Q: The binder, a nanobody, covers a patch of strands and adjoining loops on tRNA pseudouridine synthase A. Residues are numbered sequentially along each chain.

The target is: MNAVKDNRLKLILHYDGSAFHGWQIQPEERTVQGELEAALEQLTSTHRPVIGSGRTDRGVHATGQVAVASLPNTWQPKKLEKALSAVLPKDIWIKSVEPASPGFHPRYDAVTRTYLYQLGLSSEARSPFHRHWCWPLAKPLEKRLLQSAAGTILGEHSFKAFAKSGQPERGDGCTVHESSWEPWEDLGLMLRVTADRFLHHMVRYLVGTMVDIAGGKRPLEDLPRLLQEPDGKLRTSPPAPPTGLFLHHVTYPARSSVRSSSSTNK

The starting binder is: EVQLLESGGGEVQPGGSLRLSCAASGFTFSDYWMHWYRQAPGKQREWVSTISWDGITVYAESVKGRFTISRDNAKNTLYLQMSSLRAEDTAVYYCARPPRLFLEDEVWGQGTLVTVKP

Predicted starting complex, target first:
């Protein structure tokens, strides 16, 4: 038996990351991948590996994570969507299930990823109904400095200074397509950032540094310097907490020709 | 209904110029970042350029200095002025509107073909 006889299905999902030790399965820890694979095994009576578009760290949320799995061909998208809704824990929600091509890889085929970071500036952001979804800083920041800092990272740069570890397979260069702070309800501001790739902890280090800039704890000029001199002595601010971070969207190549070939012109 | 409709593609000689347009409808165009992408036959879709709601522009290195993205918020139209065209610029060009938080989906146009003849 080979993969051609299975359905390769693409899942778009939300999760509340607070009770997970991240996406990636690891020993004795509750993870999003682990819950998905457990649910699929319950439904199919076989182990079904789940591949995600990217790993999210402990406590990081998602409103647009993409995952793929291969299931027996008796499982169609709508059937799986309903079945997963019935068995998954409440902190994971399947937004949609779609067919995927046999060669689709959710990580390697991704063109861009978009993250959102919610920053709570008002005291109301510390309410139990809001603090779970933001960094509840609950103090004023200089908005013009936040916007200037966000603008500094647009385009192609080395982001090595904003990475927790490692040398990624493609080095430390990232191209940022979008970066701006937008209103977040009446509670604060939300960073929107889109890039071709992100390094480990990158958004959290960026936000931490931008917040310190906007709070007057370091000059705006530190940001371009960290980008231009990644091996210098200047260090980022501490990373922002994961409670405000959302993997929001992943952009993929267009499907080459999704035309109805069943139009029986008869 | 949200729609994006590209136009302005065609055949051009190397070194030539084209201007692509993307007519947007069904949403508040002036609130969104907008993108151009391209896809050559047999290749993955490639990001070309982005423009913010207030006019900040970003370009892929391969097109920087040759392409200019712009928008007219009063006409709900996105533009890509392409000059100094090369054979490798041959592709179907797409405009895209990114999604907002939660349940919004990204929107793509149908594409417009640009062919740079050898």
């Amino acid at each position: 038996m080979n993969a051609v006889k299975d359905n390769r299905l693409k899942l778009i999902l939300h999760y509340d990351g607070s009770a997970f030790h991240g996406w990636q399965i690891q020993p004795e820890e509750r993870t999003v991948q682990g819950e998905l694979e457990a649910a699929l095994e319950q439904l199919t009576s076989t182990h079904r590996p789940v591949i995600g578009s990217g790993r999210t760290d402990r406590g990081v949320h998602a409103t647009g994570q993409v995952a793929v799995a291969s299931l027996p061909n008796t499982w169609q998208p709508k059937k799986l969507e309903k079945a997963l809704s019935a068995v998954l824990p409440k902190d994971i929600w399947i937004k949609s299930v779609e067919p995927a091509s046999p060669g689709f890889h959710p990580r390697y085929d991704a063109v861009t990823r978009t993250y959102l970071y919610q920053l709570g500036l008002s005291s109301e952001a510390r309410s139990p109904f809001h603090r779970h979804w933001c960094w509840p800083l609950a103090k004023p920041l200089e908005k013009r400095l936040l916007q200037s800092a966000a603008g500094t990272i647009l385009g192609e740069h080395s982001f090595k200074a904003f990475a927790k570890s490692g040398q990624p397979e493609r080095g430390d260069g990232c191209t940022v397509h979008e970066s701006s702070w937008e209103p977040w309800e009446d509670l604060g501001l939300m960073l929107r950032v889109t890039a071709d790739r992100f390094l480990h902890h990158m958004v959290r280090y960026l936000v931490g540094t931008m917040v310190d800039i906007a709070g007057g704890k370091r000059p705006l000029e530190d940001l371009p310097r960290l980008l231009q001199e990644p091996d210098g002595k200047l260090r980022t601010s501490p990373p922002a907490p994961p409670t405000g971070l959302f993997l929001h969207h992943v952009t993929y190549p267009a499907r080459s020709s999704v035309r109805s070939s069943s139009s029986t012109n008869k | 209904e949200v729609q994006l409709l590209e136009s302005g593609g065609g055949e051009v000689q190397p070194g030539g110029s084209l201007r692509l347009s993307c007519a947007a409808s069904g949403f508040t165009f002036s609130d969104y970042w907008m993108h151009w992408y391209r896809q050559a036959p047999g290749k993955q879709r490639e990001w070309v350029s982005t423009i913010s709601w207030d006019g900040i522009t970003v370009y892929a290195e391969s097109v920087k200095g040759r392409f200019t993205i712009s928008r007219d918020n009063a006409k709900n139209t996105l533009y890509l002025q392409m000059s100094s065209l090369r054979a490798e610029d041959t592709a179907v060009y797409y405009c895209a509107r990114p999604p907002r938080l939660f349940l919004e989906d990204e929107v793509w146009g149908q594409g417009t073909l640009v062919t740079v003849k050898p």

What holds them together?

A: Every structure and outcome here is computed, with no binder made or measured. The binder's W33 lies against target L154 and E178 through S180, while its H35 hydrogen-bonds to E178. Its CDR3 loop reaches target residues including R192, H249 and T251.

Q: That is our working design, then. Would swapping it for the L103→S variant improve binding?

A: No, it's predicted to be a lateral change. This CDR3 leucine rests on target W93, whereas serine finds no lasting partner. Elsewhere, binder P98 gains contact with target E178 and binder V58 leaves target L154. The W93 contact appears dispensable.

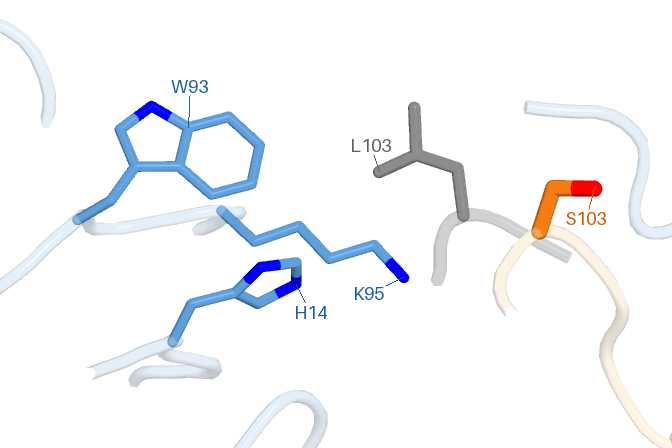
L103→S near target H14, W93 and K95, with the old side chain gray, the new one orange and target residues blue. Here and below, any dashes link polar atoms that lie close in one sampled model; only those that persist from model to model count as bonds in the text.

Q: Were the binder to carry R100→Q, how would it fare?

A: Likely on par with the working design, which stays. In CDR3, arginine only grazes target R192 and H248, while glutamine settles against R192. Removing a positive charge beside another might seem helpful, but brings no clear predicted gain.

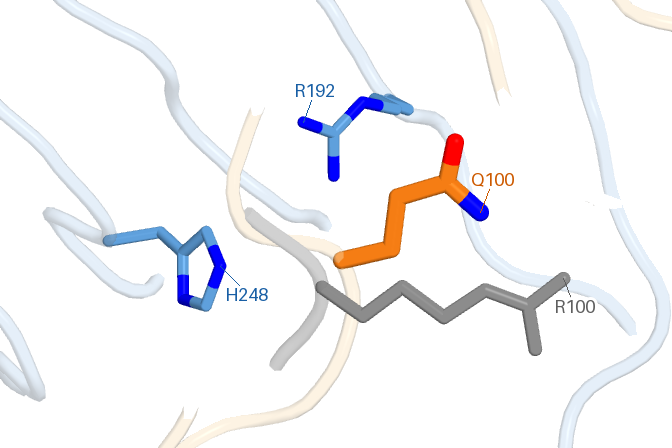
R100→Q beside target R192 and H248.

Q: How would you describe the impact of P99→L?

A: Strongly negative, the predictions say. This CDR3 proline sits against target H249, and its backbone hydrogen-bonds to target R192. With leucine, the binder cannot be placed reliably. A branched, greasy side chain may suit that polar spot poorly.

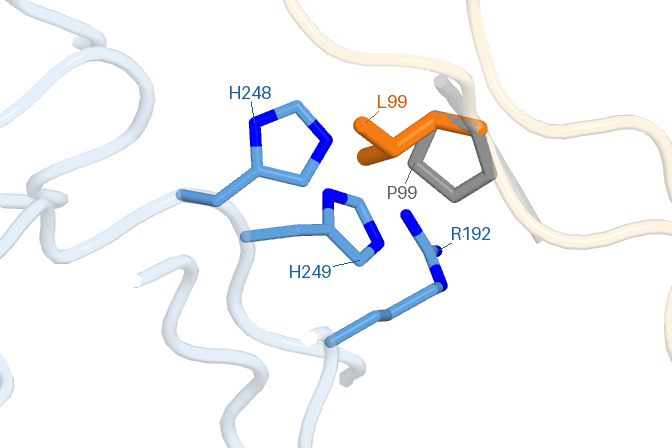
P99→L laid onto the earlier pose, with target R192, H248 and H249.

Q: Would W33→Y together with P98→H improve on the working design?

A: No, a large predicted setback. W33 in CDR1 covers target L154, E178, S179 and S180, while P98 in CDR3 just brushes E178 and R192. The variant has no dependable binding arrangement, and this trial cannot divide the blame.

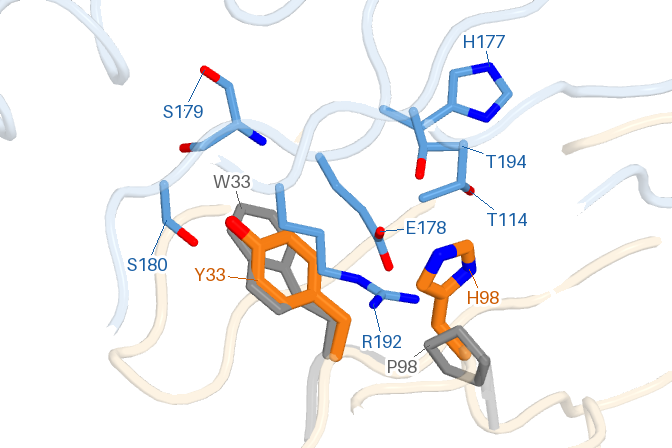
W33→Y and P98→H laid onto the earlier pose, near target E178, S179, S180 and R192.

Q: How would the binder fare with L101→E?

A: It is predicted to fare worse. The CDR3 leucine only skims target H248, and the glutamate variant's placement is uncertain. So light a contact doesn't explain the loss.

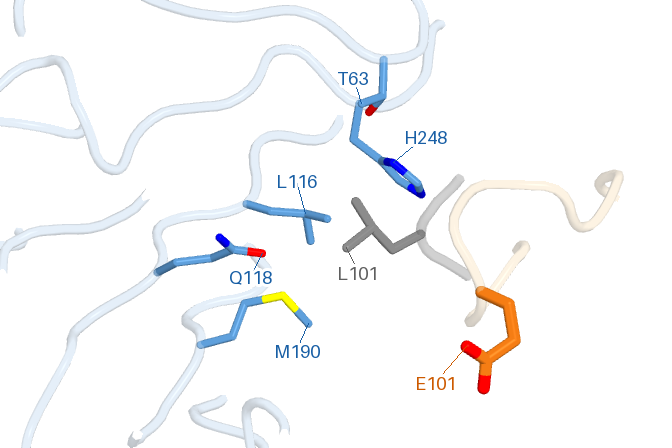
L101→E near target L116, M190 and H248.

Q: What is the impact of pairing P98→Q with L103→F?

A: Very negative, by prediction. Both sit in CDR3, where the proline lightly meets target E178 and R192 and the leucine leans on W93. No trustworthy pose emerges afterward. Losing proline's rigidity could unsettle the loop, but neither mutation is isolated.

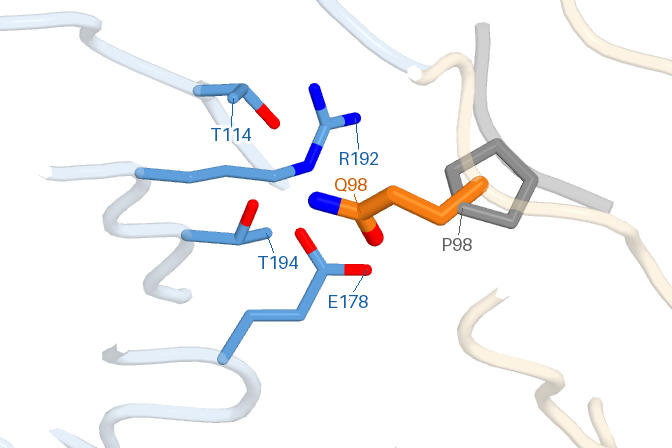
P98→Q laid onto the earlier pose, with target T114, E178, R192 and T194.

Q: Would switching to W33→H be an improvement?

A: No, a major setback is expected. Tryptophan spans target L154 and the strand from E178 to S180; with histidine, the complex has no convincing arrangement. The smaller, more polar ring probably cannot cover that surface.

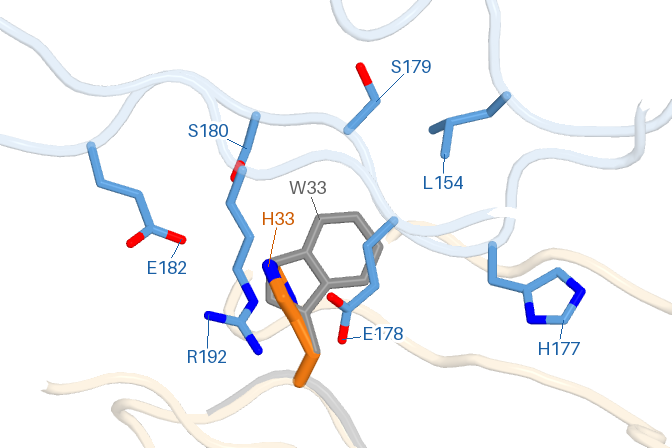
W33→H laid onto the earlier pose, near target L154, E178, S179 and S180.

Q: Were the binder to carry L101→R, how would it compare?

A: Far worse than the working design, in the model. Leucine's faint touch on target H248 gives way to an unresolved pose. Since both charges do harm, this position may prefer a nonpolar side chain.

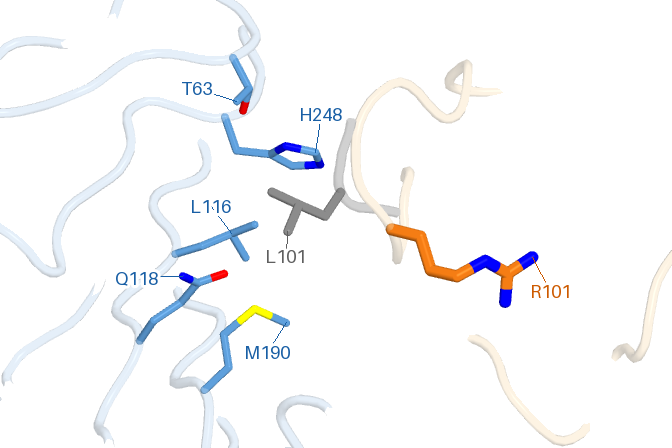
L101→R laid onto the earlier pose, near target L116, M190 and H248.

Q: How would you describe the effect of W53→Y with E106→D?

A: Positive, as predicted, and both mutations enter the working design. Position 53 in CDR2 makes no persistent target contact either way. In CDR3, aspartate keeps glutamate's hydrogen bonds to target H249 and T251, and now nestles against T251 as well as H249. Binder V58 also gains contact with target H177. The shorter acid may fit more snugly, though neither mutation can be credited alone.

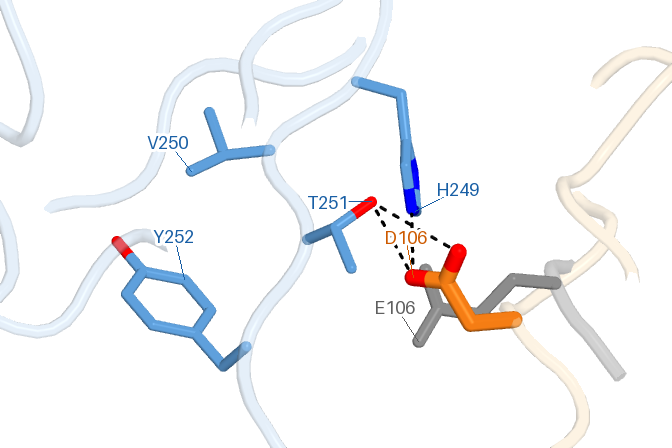
E106→D beside target H249, V250, T251 and Y252.

Q: Would adding P99→H improve this working design?

A: Yes, a large predicted improvement, and it is kept. Proline at this stage contacts only target H249. Histidine fits against T114, R192 and H249, and hydrogen-bonds to R192 through both backbone and side chain. Binder Y37 gains a hydrogen bond to target H177, while binder V58 and L103 lose contact with target H177 and K95, respectively. Leucine fared badly here in the starting design, so polar bonding plausibly matters more than bulk.

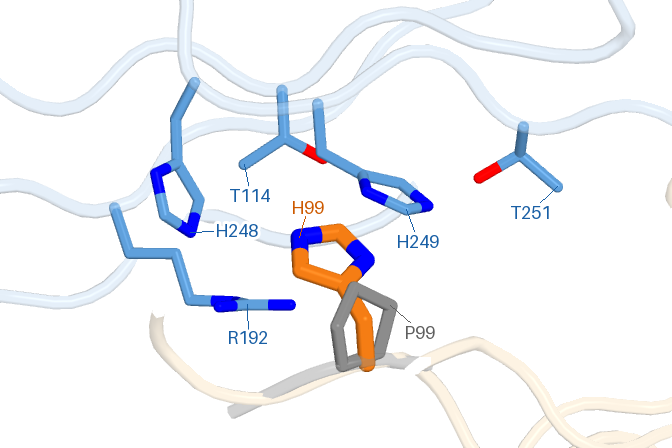
P99→H among target T114, R192 and H249.

Q: How would it fare carrying V58→W and D105→T?

A: Much worse, by prediction. V58 in CDR2 rests on target L154, and D105 in CDR3 now hardly reaches H249. The variant cannot be positioned with confidence. Tryptophan may crowd the site, but losing the aspartate could also matter.

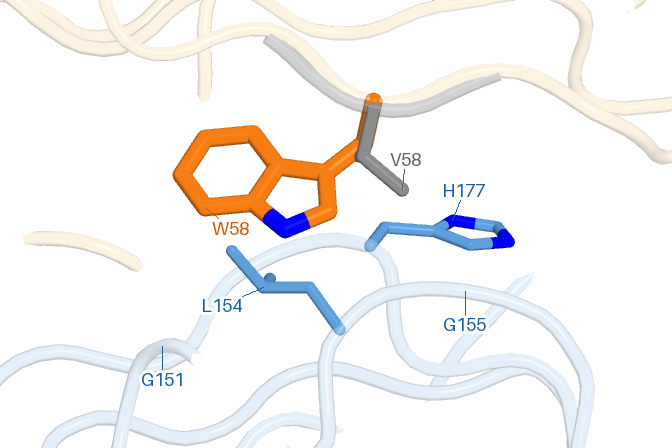
V58→W laid onto the earlier pose, near target L154, G155 and H177.

Q: What impact does W33→Y have by itself?

A: A strongly negative one, as modelled. Tryptophan lies across target L154, E178 and S179. Tyrosine contacts E178 and S180 and hydrogen-bonds to the S179 backbone, but gives up L154; binder W108 also loses target P253. The new bond apparently cannot replace the larger ring's hydrophobic coverage.

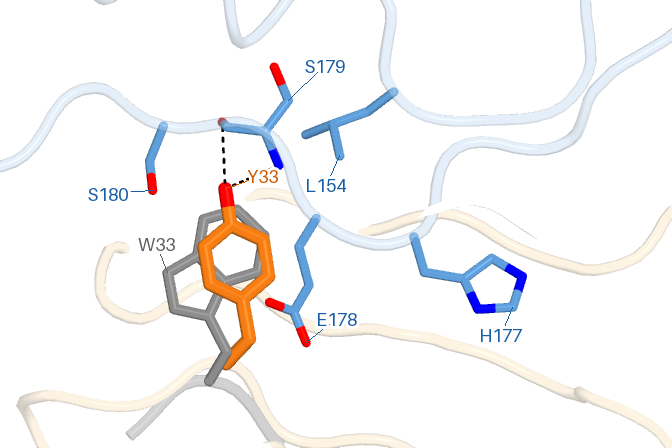
W33→Y near target L154, E178, S179 and S180.

Q: Would trading the working design for the H35→D variant help?

A: No, it's a severe predicted setback. This CDR1 histidine presses against target E178 and hydrogen-bonds to it, while the aspartate variant has no reliable placement. Two neighboring acids would probably repel.

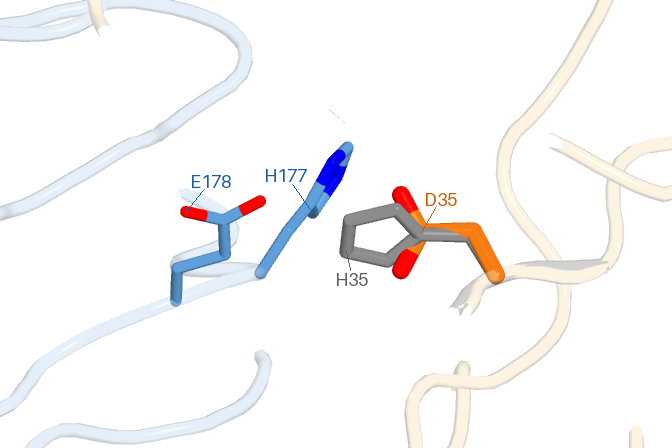
H35→D laid onto the earlier pose, with target H177 and E178.

Q: Were the binder to carry L101→Y, how would it do?

A: It is expected to do worse. Leucine grazes target M190, R192 and H248; tyrosine holds no stable contact, and the pose shifts. Binder H99 loses its packing and hydrogen bonds with target R192, which bonds to the backbone of binder R100 instead, and binder L103 regains target K95. Alongside the charged variants, this suggests leucine helps seat the loop.

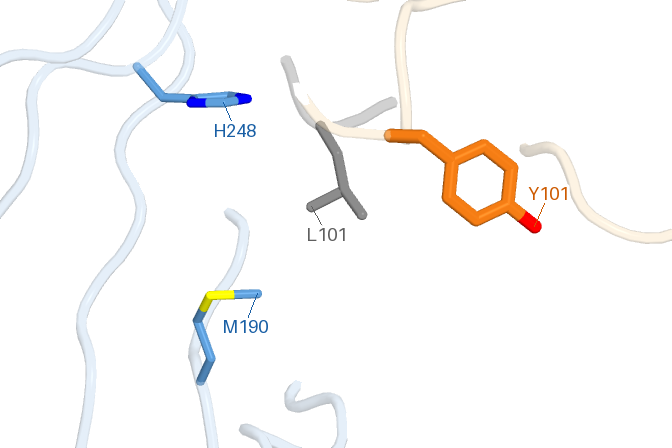
L101→Y near target M190 and H248.

Q: Which design comes out best overall?

A: The one carrying W53→Y, P99→H and E106→D, predicted to bind far better than the start, with a confidently modelled interface.

Its sequence is: EVQLLESGGGEVQPGGSLRLSCAASGFTFSDYWMHWYRQAPGKQREWVSTISYDGITVYAESVKGRFTISRDNAKNTLYLQMSSLRAEDTAVYYCARPHRLFLEDDVWGQGTLVTVKP

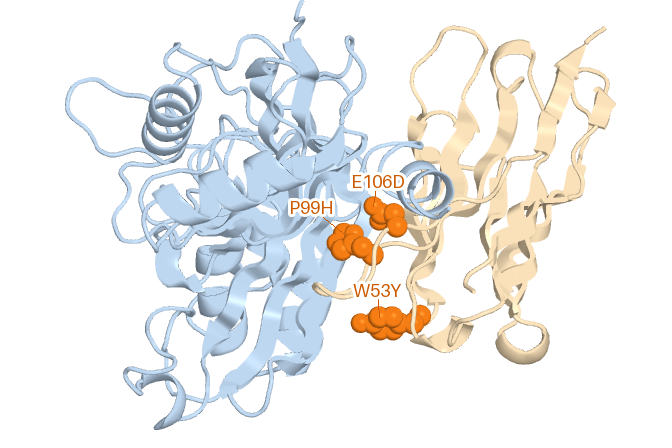
The final complex, with the target pale blue, the binder pale orange and the side chains changed by W53→Y, P99→H and E106→D as orange spheres.

Q: So what does this target want from a binder?

A: The predictions favor a broad tryptophan at binder position 33 over target L154 and E178, histidine at 35 bonding to E178, and histidine at 99 bonding to R192. They favor an acid at 106 for target H249 and T251, with aspartate preferred when paired with tyrosine at 53. Framework aromatics extend the interface: binder Y37 and W47 meet target H177, and binder W108 meets P253.

Binder positions 100 and 103 tolerate glutamine and serine, respectively, but L101 is best kept despite its slight contacts. The predictions argue against smaller rings at 33, an acid at 35, leucine at 99, and charge or a bulky ring at 101. Replacing P98, V58 or D105 also looks risky, though that evidence comes only from paired mutations.